# Substitutions in a minibinder against a RidA family protein

The target is a RidA family protein from Gammaproteobacteria.

Target sequence: MQKDIISTDKAPQAIGTYSQAISVMGGTTVYLSGQIPLIPETMEMVEGDISTQIHQVFKNLTAVCEAADGDLNNIVKLNIFLTDLGHFPIVNTIMAQYFAQPYPARAAVGVKELPKAAQVEMDAVFVK

Starting binder sequence: GLSEEEEAPLERFARMFAELSQAEKLEYIAYYEELRADPDMEPPFPGMSFDEFIAFMKREAGV

Predicted complex (target, then binder):
């Protein structure tokens, strides 16, 4: 498997925890279903604010990545769904705690609501 | 000092933060200064208060 960063000065520069694009040749592609901040043992929403919920989502994604014999750095595309885009800087701060460069390609969008009244959901594409 | 787990997340954040422009660093600081005033909000680093995190960013930004 070969993974490369694609960047160009002819598009807005990537700043923070994402890359303009990632190319991948070979490997196994794994599509990760969306994770909301459920605690795996109880299937209840983690109690706390948006920061607590984002941490739980990354913990859940980490567990799925490990089951696929990899880690979060195998994620090449991350989609972030928030019920309040005002929380986007918090996503950047916490994502920087879990990911090292090169960062995945990424999109973030605001949505009306998420399952179980979650404030955040993320899905991803993983390659190893 | 911090545990091995806590040091690694902070080092990763610091690496990202160092790549930000001065204006972007100041925007992060201002965002969290405003967030600290909200009693319903929790700091984004487990084991670090808002005051500690803001002080860290100010030191890294030279302010």
């Amino acid at each position: 498997m070969q993974k490369d960063i694609i960047s160009t000065d002819k598009a807005p520069q990537a700043i923070g925890t994402y890359s303009q694009a990632i190319s991948v040749m070979g490997g196994t592609t794994v599509y990760l279903s969306g994770q909301i901040p459920l605690i795996p043992e109880t299937m209840e929403m983690v109690e706390g604010d948006i920061s607590t919920q984002i941490h739980q989502v990354f913990k859940n994604l980490t567990a799925v990545c490990e089951a696929a014999d990899g880690d979060l750095n195998n994620i090449v595309k991350l989609n972030i769904f928030l019920t309040d885009l005002g929380h986007f800087p918090i996503v950047n701060t916490i994502m920087a705690q879990y990911f090292a460069q090169p960062y995945p390609a990424r999109a973030a969008v605001g949505v009306k609501e998420l399952p179980k009244a979650a404030q955040v959901e993320m899905d991803a594409v993983f390659v190893k | 000092g911090l545990s091995e787990e806590e040091e690694a997340p902070l080092e990763r954040f610091a690496r990202m933060f160092a790549e930000l422009s001065q204006a972007e660093k100041l925007e992060y600081i201002a965002y969290y200064e405003e967030l600290r005033a909200d009693p319903d909000m929790e700091p984004p680093f487990p084991g670090m208060s808002f005051d500690e995190f803001i002080a860290f960013m100010k030191r890294e930004a030279g302010v």

Every structure and every effect on binding reported here comes from computation, not from experiment.

1. The binder substitution P9M replaces a helix 1 proline that rests against target Q97. The result is a predicted gain, and this variant becomes the parent. M9 keeps the contact and also reaches target Y98, probably because its longer, flexible side chain covers more of the target helix.

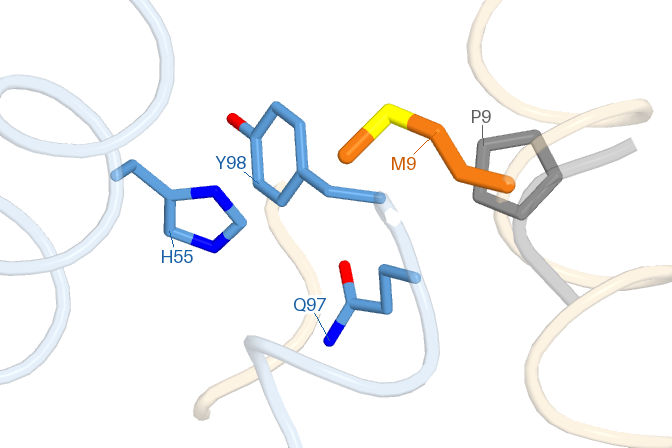
P9M beside target H55, Q97 and Y98, with the old side chain in gray, the new one in orange and target residues in blue. Here and below, any dashes link polar atoms that lie close in one sampled model; some don't hold up in repeat predictions, and the text doesn't count them.

2. Y31S and L35V shorten two side chains in helix 2. Y31 hydrogen-bonds to the backbone of target G86 and lies against P89 and I90, while L35 also touches target I90. A large predicted loss follows, and the parent is retained. The variant cannot be placed reliably on the target. Reduced cover of target I90 is a plausible cause, but the substitutions are not separated here.

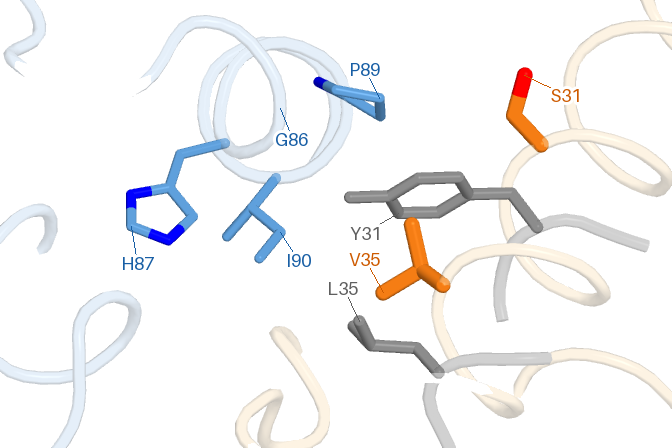
Y31S and L35V with target G86, H87, P89 and I90.

3. M9R and E42K introduce positive charges. M9 touches target Q97 and Y98. Binder loop residue E42 sits against the like-charged target D49, hydrogen-bonds to T52, and bonds through its own backbone to D49 and S51. The pair gives a large predicted loss and is discarded. R9 retains both neighbors, and K42 keeps the backbone bonds but loses the bond to target T52. That missing bond, or a charge at position 9, may outweigh any relief of repulsion.

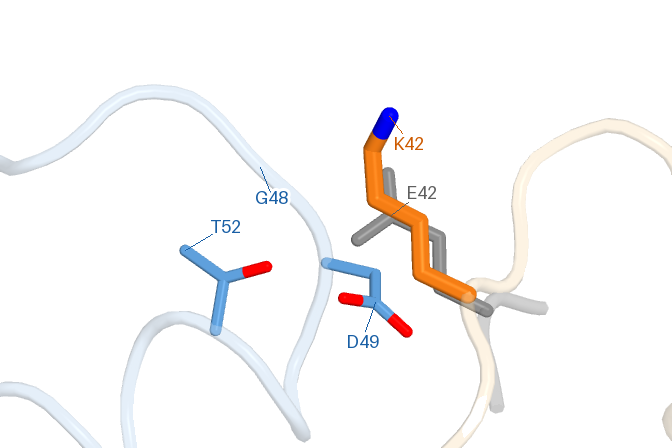
E42K with target G48, D49 and T52.

4. E24R reverses the charge of a helix 2 residue that contacts target I15. The predicted loss is large, so E24 stays. No dependable binding arrangement emerges, and the original contact does not explain so strong an effect.

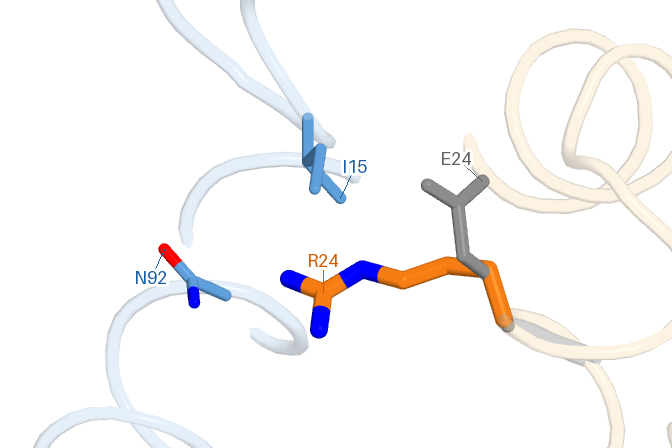
E24R, overlaid on the parent's pose, with target I15 and N92.

5. E42Q removes the binder's charge beside target D49 and T52, while F45W enlarges a loop residue lying against target Q97. Together they produce a large predicted loss, and neither is kept. The binder's placement is uncertain. Tryptophan may fit poorly, or glutamate may be the better partner for target T52, which would also agree with trial 3.

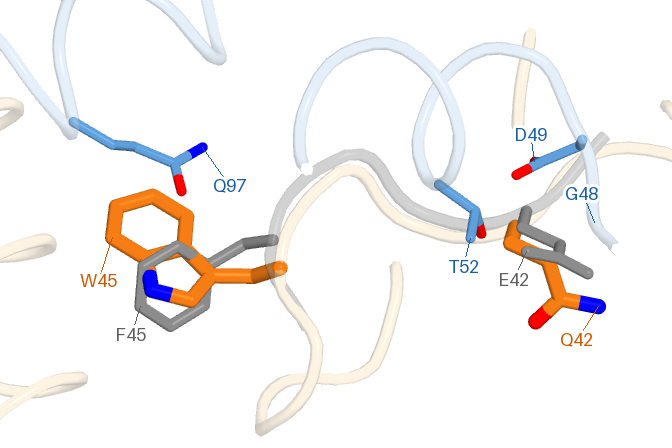
E42Q and F45W with target G48, D49, T52 and Q97.

6. P43K replaces a loop proline that only grazes target S51. It brings a large predicted loss, leaving the parent unchanged. The modelled complex is too uncertain to assign contacts. Because proline restricts the backbone, P43 may serve to hold its binder neighbors E42 and P44 in position.

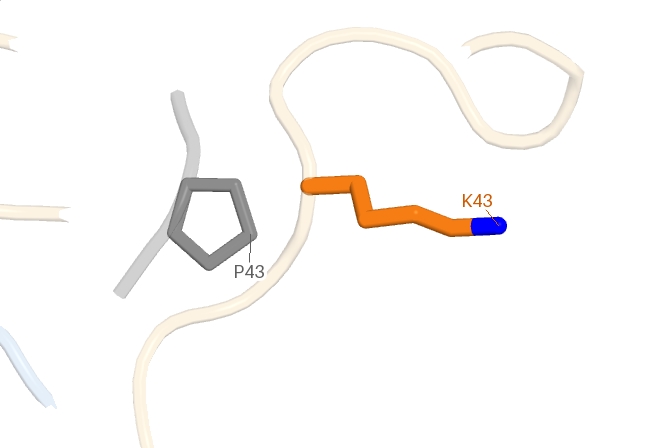
P43K, with no target residue near enough to be drawn.

7. Y31N puts a small amide in place of the tyrosine that meets target G86, P89 and I90. The outcome is a large predicted loss, and Y31 is retained. N31 makes only glancing contact with target P89, apparently lacking the ring's reach and nonpolar surface. New hydrogen bonds from binder E19 to target Q101 and from binder Y28 to the backbone of target T93 do not compensate.

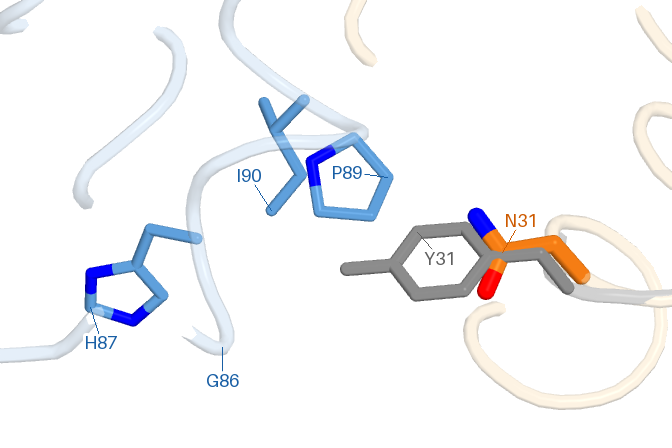
Y31N with target G86, H87, P89 and I90.

8. E24V and P44V place valines in helix 2 and the following loop. E24 touches target I15, while P44 rests on target T93 and I94 and hydrogen-bonds through its backbone to H55 and Q97. The variant shows a large predicted loss and is dropped. V24 keeps its contact, and V44 keeps the bonds but loses the packing. Binder M41 now meets target I50, and binder E42 loses its backbone bond to target S51. Removing the proline ring may loosen the loop, although E24V could also contribute.

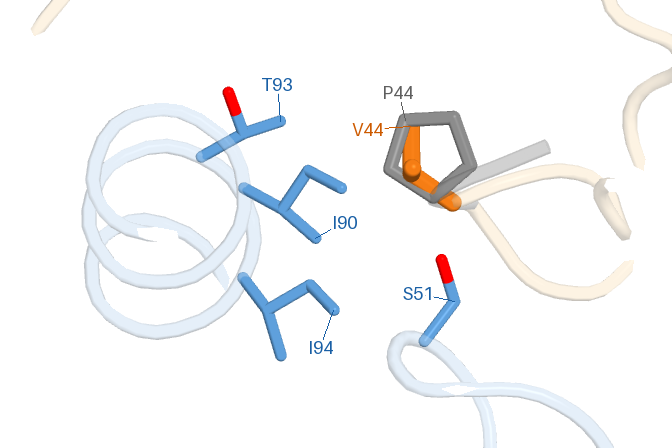
P44V with target S51, I90, T93 and I94.

9. L20Y enlarges a residue in the loop after helix 1 that scarcely reaches target I15 and G16. A predicted loss results, and the parent stands. Y20 settles against both residues, and binder Y28 gains packing and hydrogen bonds at target T93. These added contacts do not account for the loss.

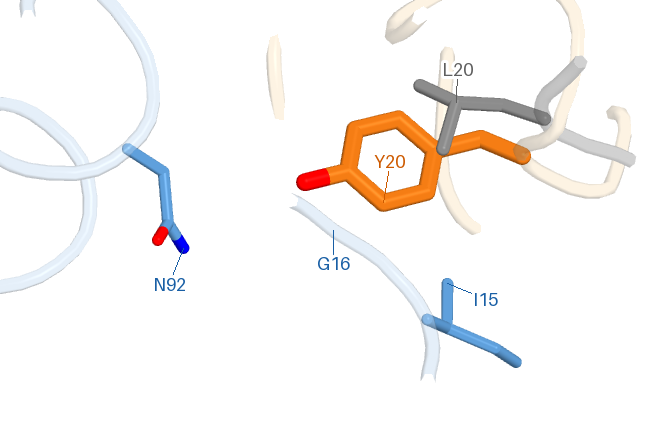
L20Y with target I15, G16 and N92.

10. M16Y alters a helix 1 residue touching target G16, A96 and Y103, and P46Q alters a loop residue touching target H55. This yields a predicted gain, and both substitutions enter the parent. Y16 keeps its neighbors and adds target T17, while Q46 still meets target H55. Binder E19 gains a hydrogen bond to target Q101, and binder E24 leaves target I15. The aromatic ring may fill its site more fully, but its effect is not isolated from that of P46Q.

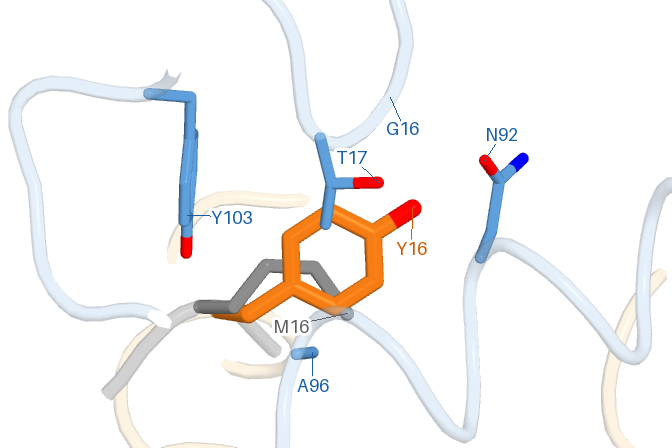
M16Y with target G16, T17, N92, A96 and Y103.

11. Y28G and Y31L remove two rings from helix 2. In the parent, Y28 hydrogen-bonds to target N92, and Y31 engages target G86, P89 and I90. There is a large predicted loss, so both tyrosines remain. The variant has no well-defined position on the target. Neither replacement offers a side-chain hydrogen bond, and glycine may also destabilize the helix.

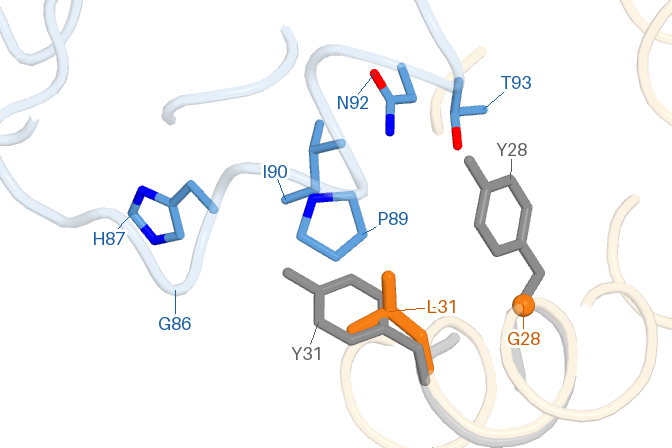
Y31L and Y28G, overlaid on the parent's pose, with target G86, H87, P89, I90, N92 and T93.

12. M41I branches a loop residue that lightly brushes target D49, I50, H87 and I90. F53Y adds a hydroxyl to the helix 3 ring lying on target T93. The combination incurs a large predicted loss and is set aside. No reliable contacts can be read. Branching near the backbone could distort the loop, or the hydroxyl could be poorly accommodated.

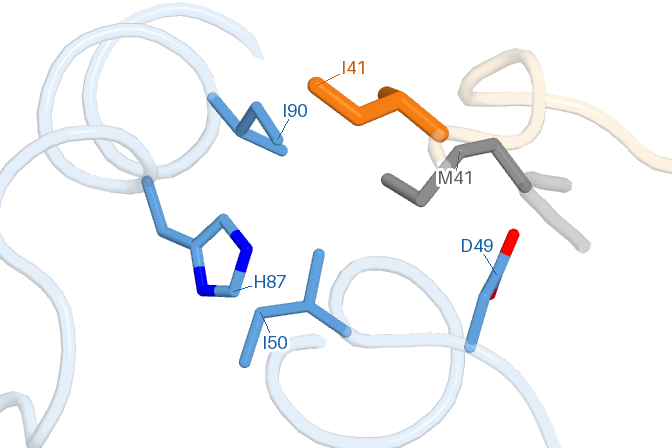
M41I with target D49, I50, H87 and I90.

13. Y16W and M41F add aromatic bulk at separate sites. Y16 contacts target G16, T17, A96 and Y103, whereas M41 only skims target D49, I50, H87 and I90. The pair produces a predicted gain and becomes the parent. W16 preserves the tyrosine's contacts, adds target N92 and hydrogen-bonds to the backbone of target G16. F41 nestles against target I50, H87 and I90. Binder Y28 also gains contact with target P89, while binder E42 loses its backbone bond to target S51. Both rings plausibly improve the fit, though neither is tested alone.

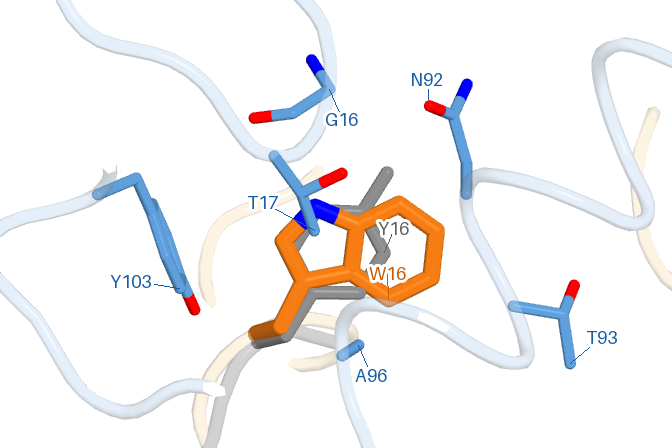
Y16W with target G16, T17, N92, T93, A96 and Y103.

14. Y31S, now made alone, removes the ring that spans target P89 and I90 and bonds to the G86 backbone. The predicted loss is large, and the parent is kept. S31 has no persistent contact with the target. A hydroxyl seems insufficient without the ring that positions it and supplies packing.

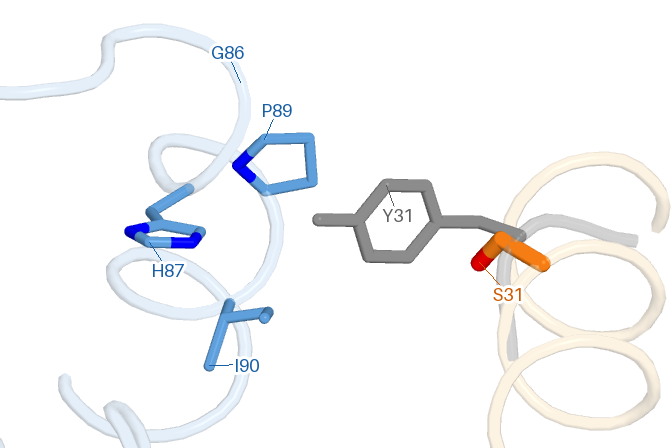
Y31S with target G86, H87, P89 and I90.

15. Y31V is combined with P44H. Y31 meets target G86, P89 and I90, while P44 touches target T93 and bonds through its backbone to H55 and Q97. A large predicted loss rules out the pair. V31 retains only target P89, and H44 trades the proline's contacts for a backbone bond to target S51. Binder F41 and E42 lose packing against target I90 and D49, respectively, although binder F13 and W16 gain contacts along the target helix. The pattern suggests that the binder shifts and its loop sits less snugly.

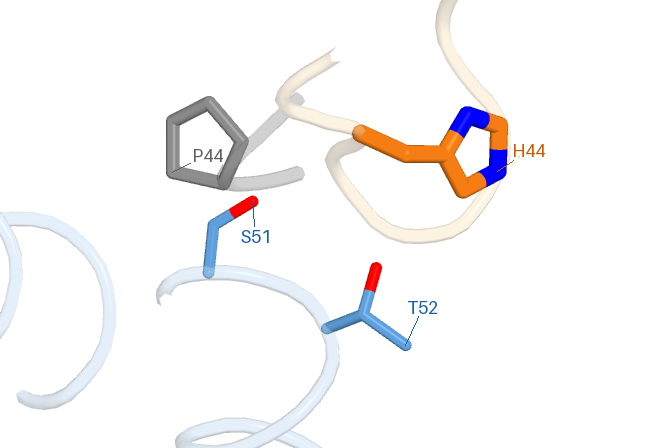
P44H, with the parent binder overlaid on the new pose, beside target S51 and T52.

16. Y32L replaces a helix 2 tyrosine that lies against target I90 and T93 and hydrogen-bonds to the latter. It causes a large predicted loss and is not adopted. L32 makes no lasting target contact, and a new contact between binder F13 and target A96 does not offset this. Leucine has no hydroxyl and is probably too short to preserve the packing.

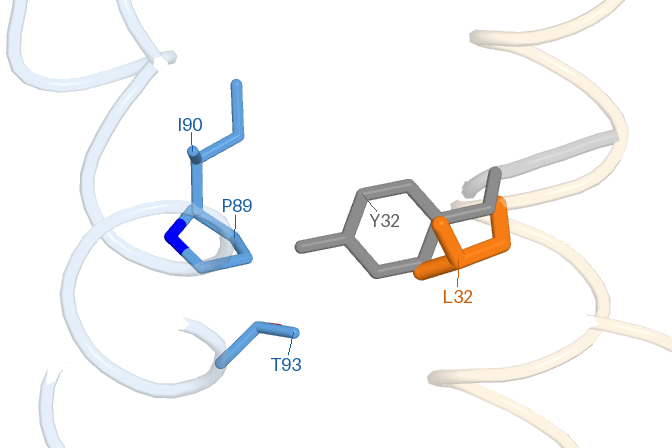
Y32L with target P89, I90 and T93.

The best design is that of trial 13, carrying P9M, M16W, M41F and P46Q relative to the start. It shows a large predicted gain over the starting design, and its interface is modelled with confidence.

Final binder sequence: GLSEEEEAMLERFARWFAELSQAEKLEYIAYYEELRADPDFEPPFQGMSFDEFIAFMKREAGV

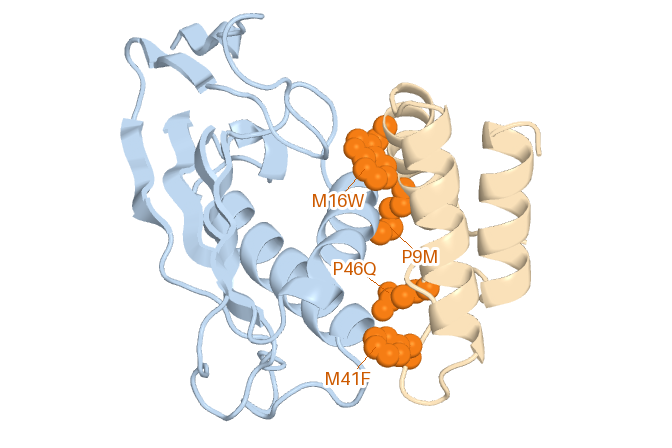
The final complex, with the target in pale blue, the binder in pale orange and side chains that differ from the start as orange spheres.

The predictions favor a binder that covers the target surface from G86 to Y98 with large side chains. Tyrosines at binder positions 31 and 32 have the clearest support, combining packing around target P89, I90 and T93 with hydrogen bonds to G86 and T93. Methionine at binder position 9 extends that cover to target Y98. Tryptophan at binder position 16, near target G16 and Y103, and phenylalanine at 41, near target I50 and H87, are favored as a pair.

In the binder loop, the predictions favor keeping P43 and, on evidence from paired substitutions only, E42 and P44, while position 46 accepts glutamine. They disfavor smaller residues at 31 or 32, lysine at 43, arginine at 24 and tyrosine at 20, where added contact brings no predicted gain.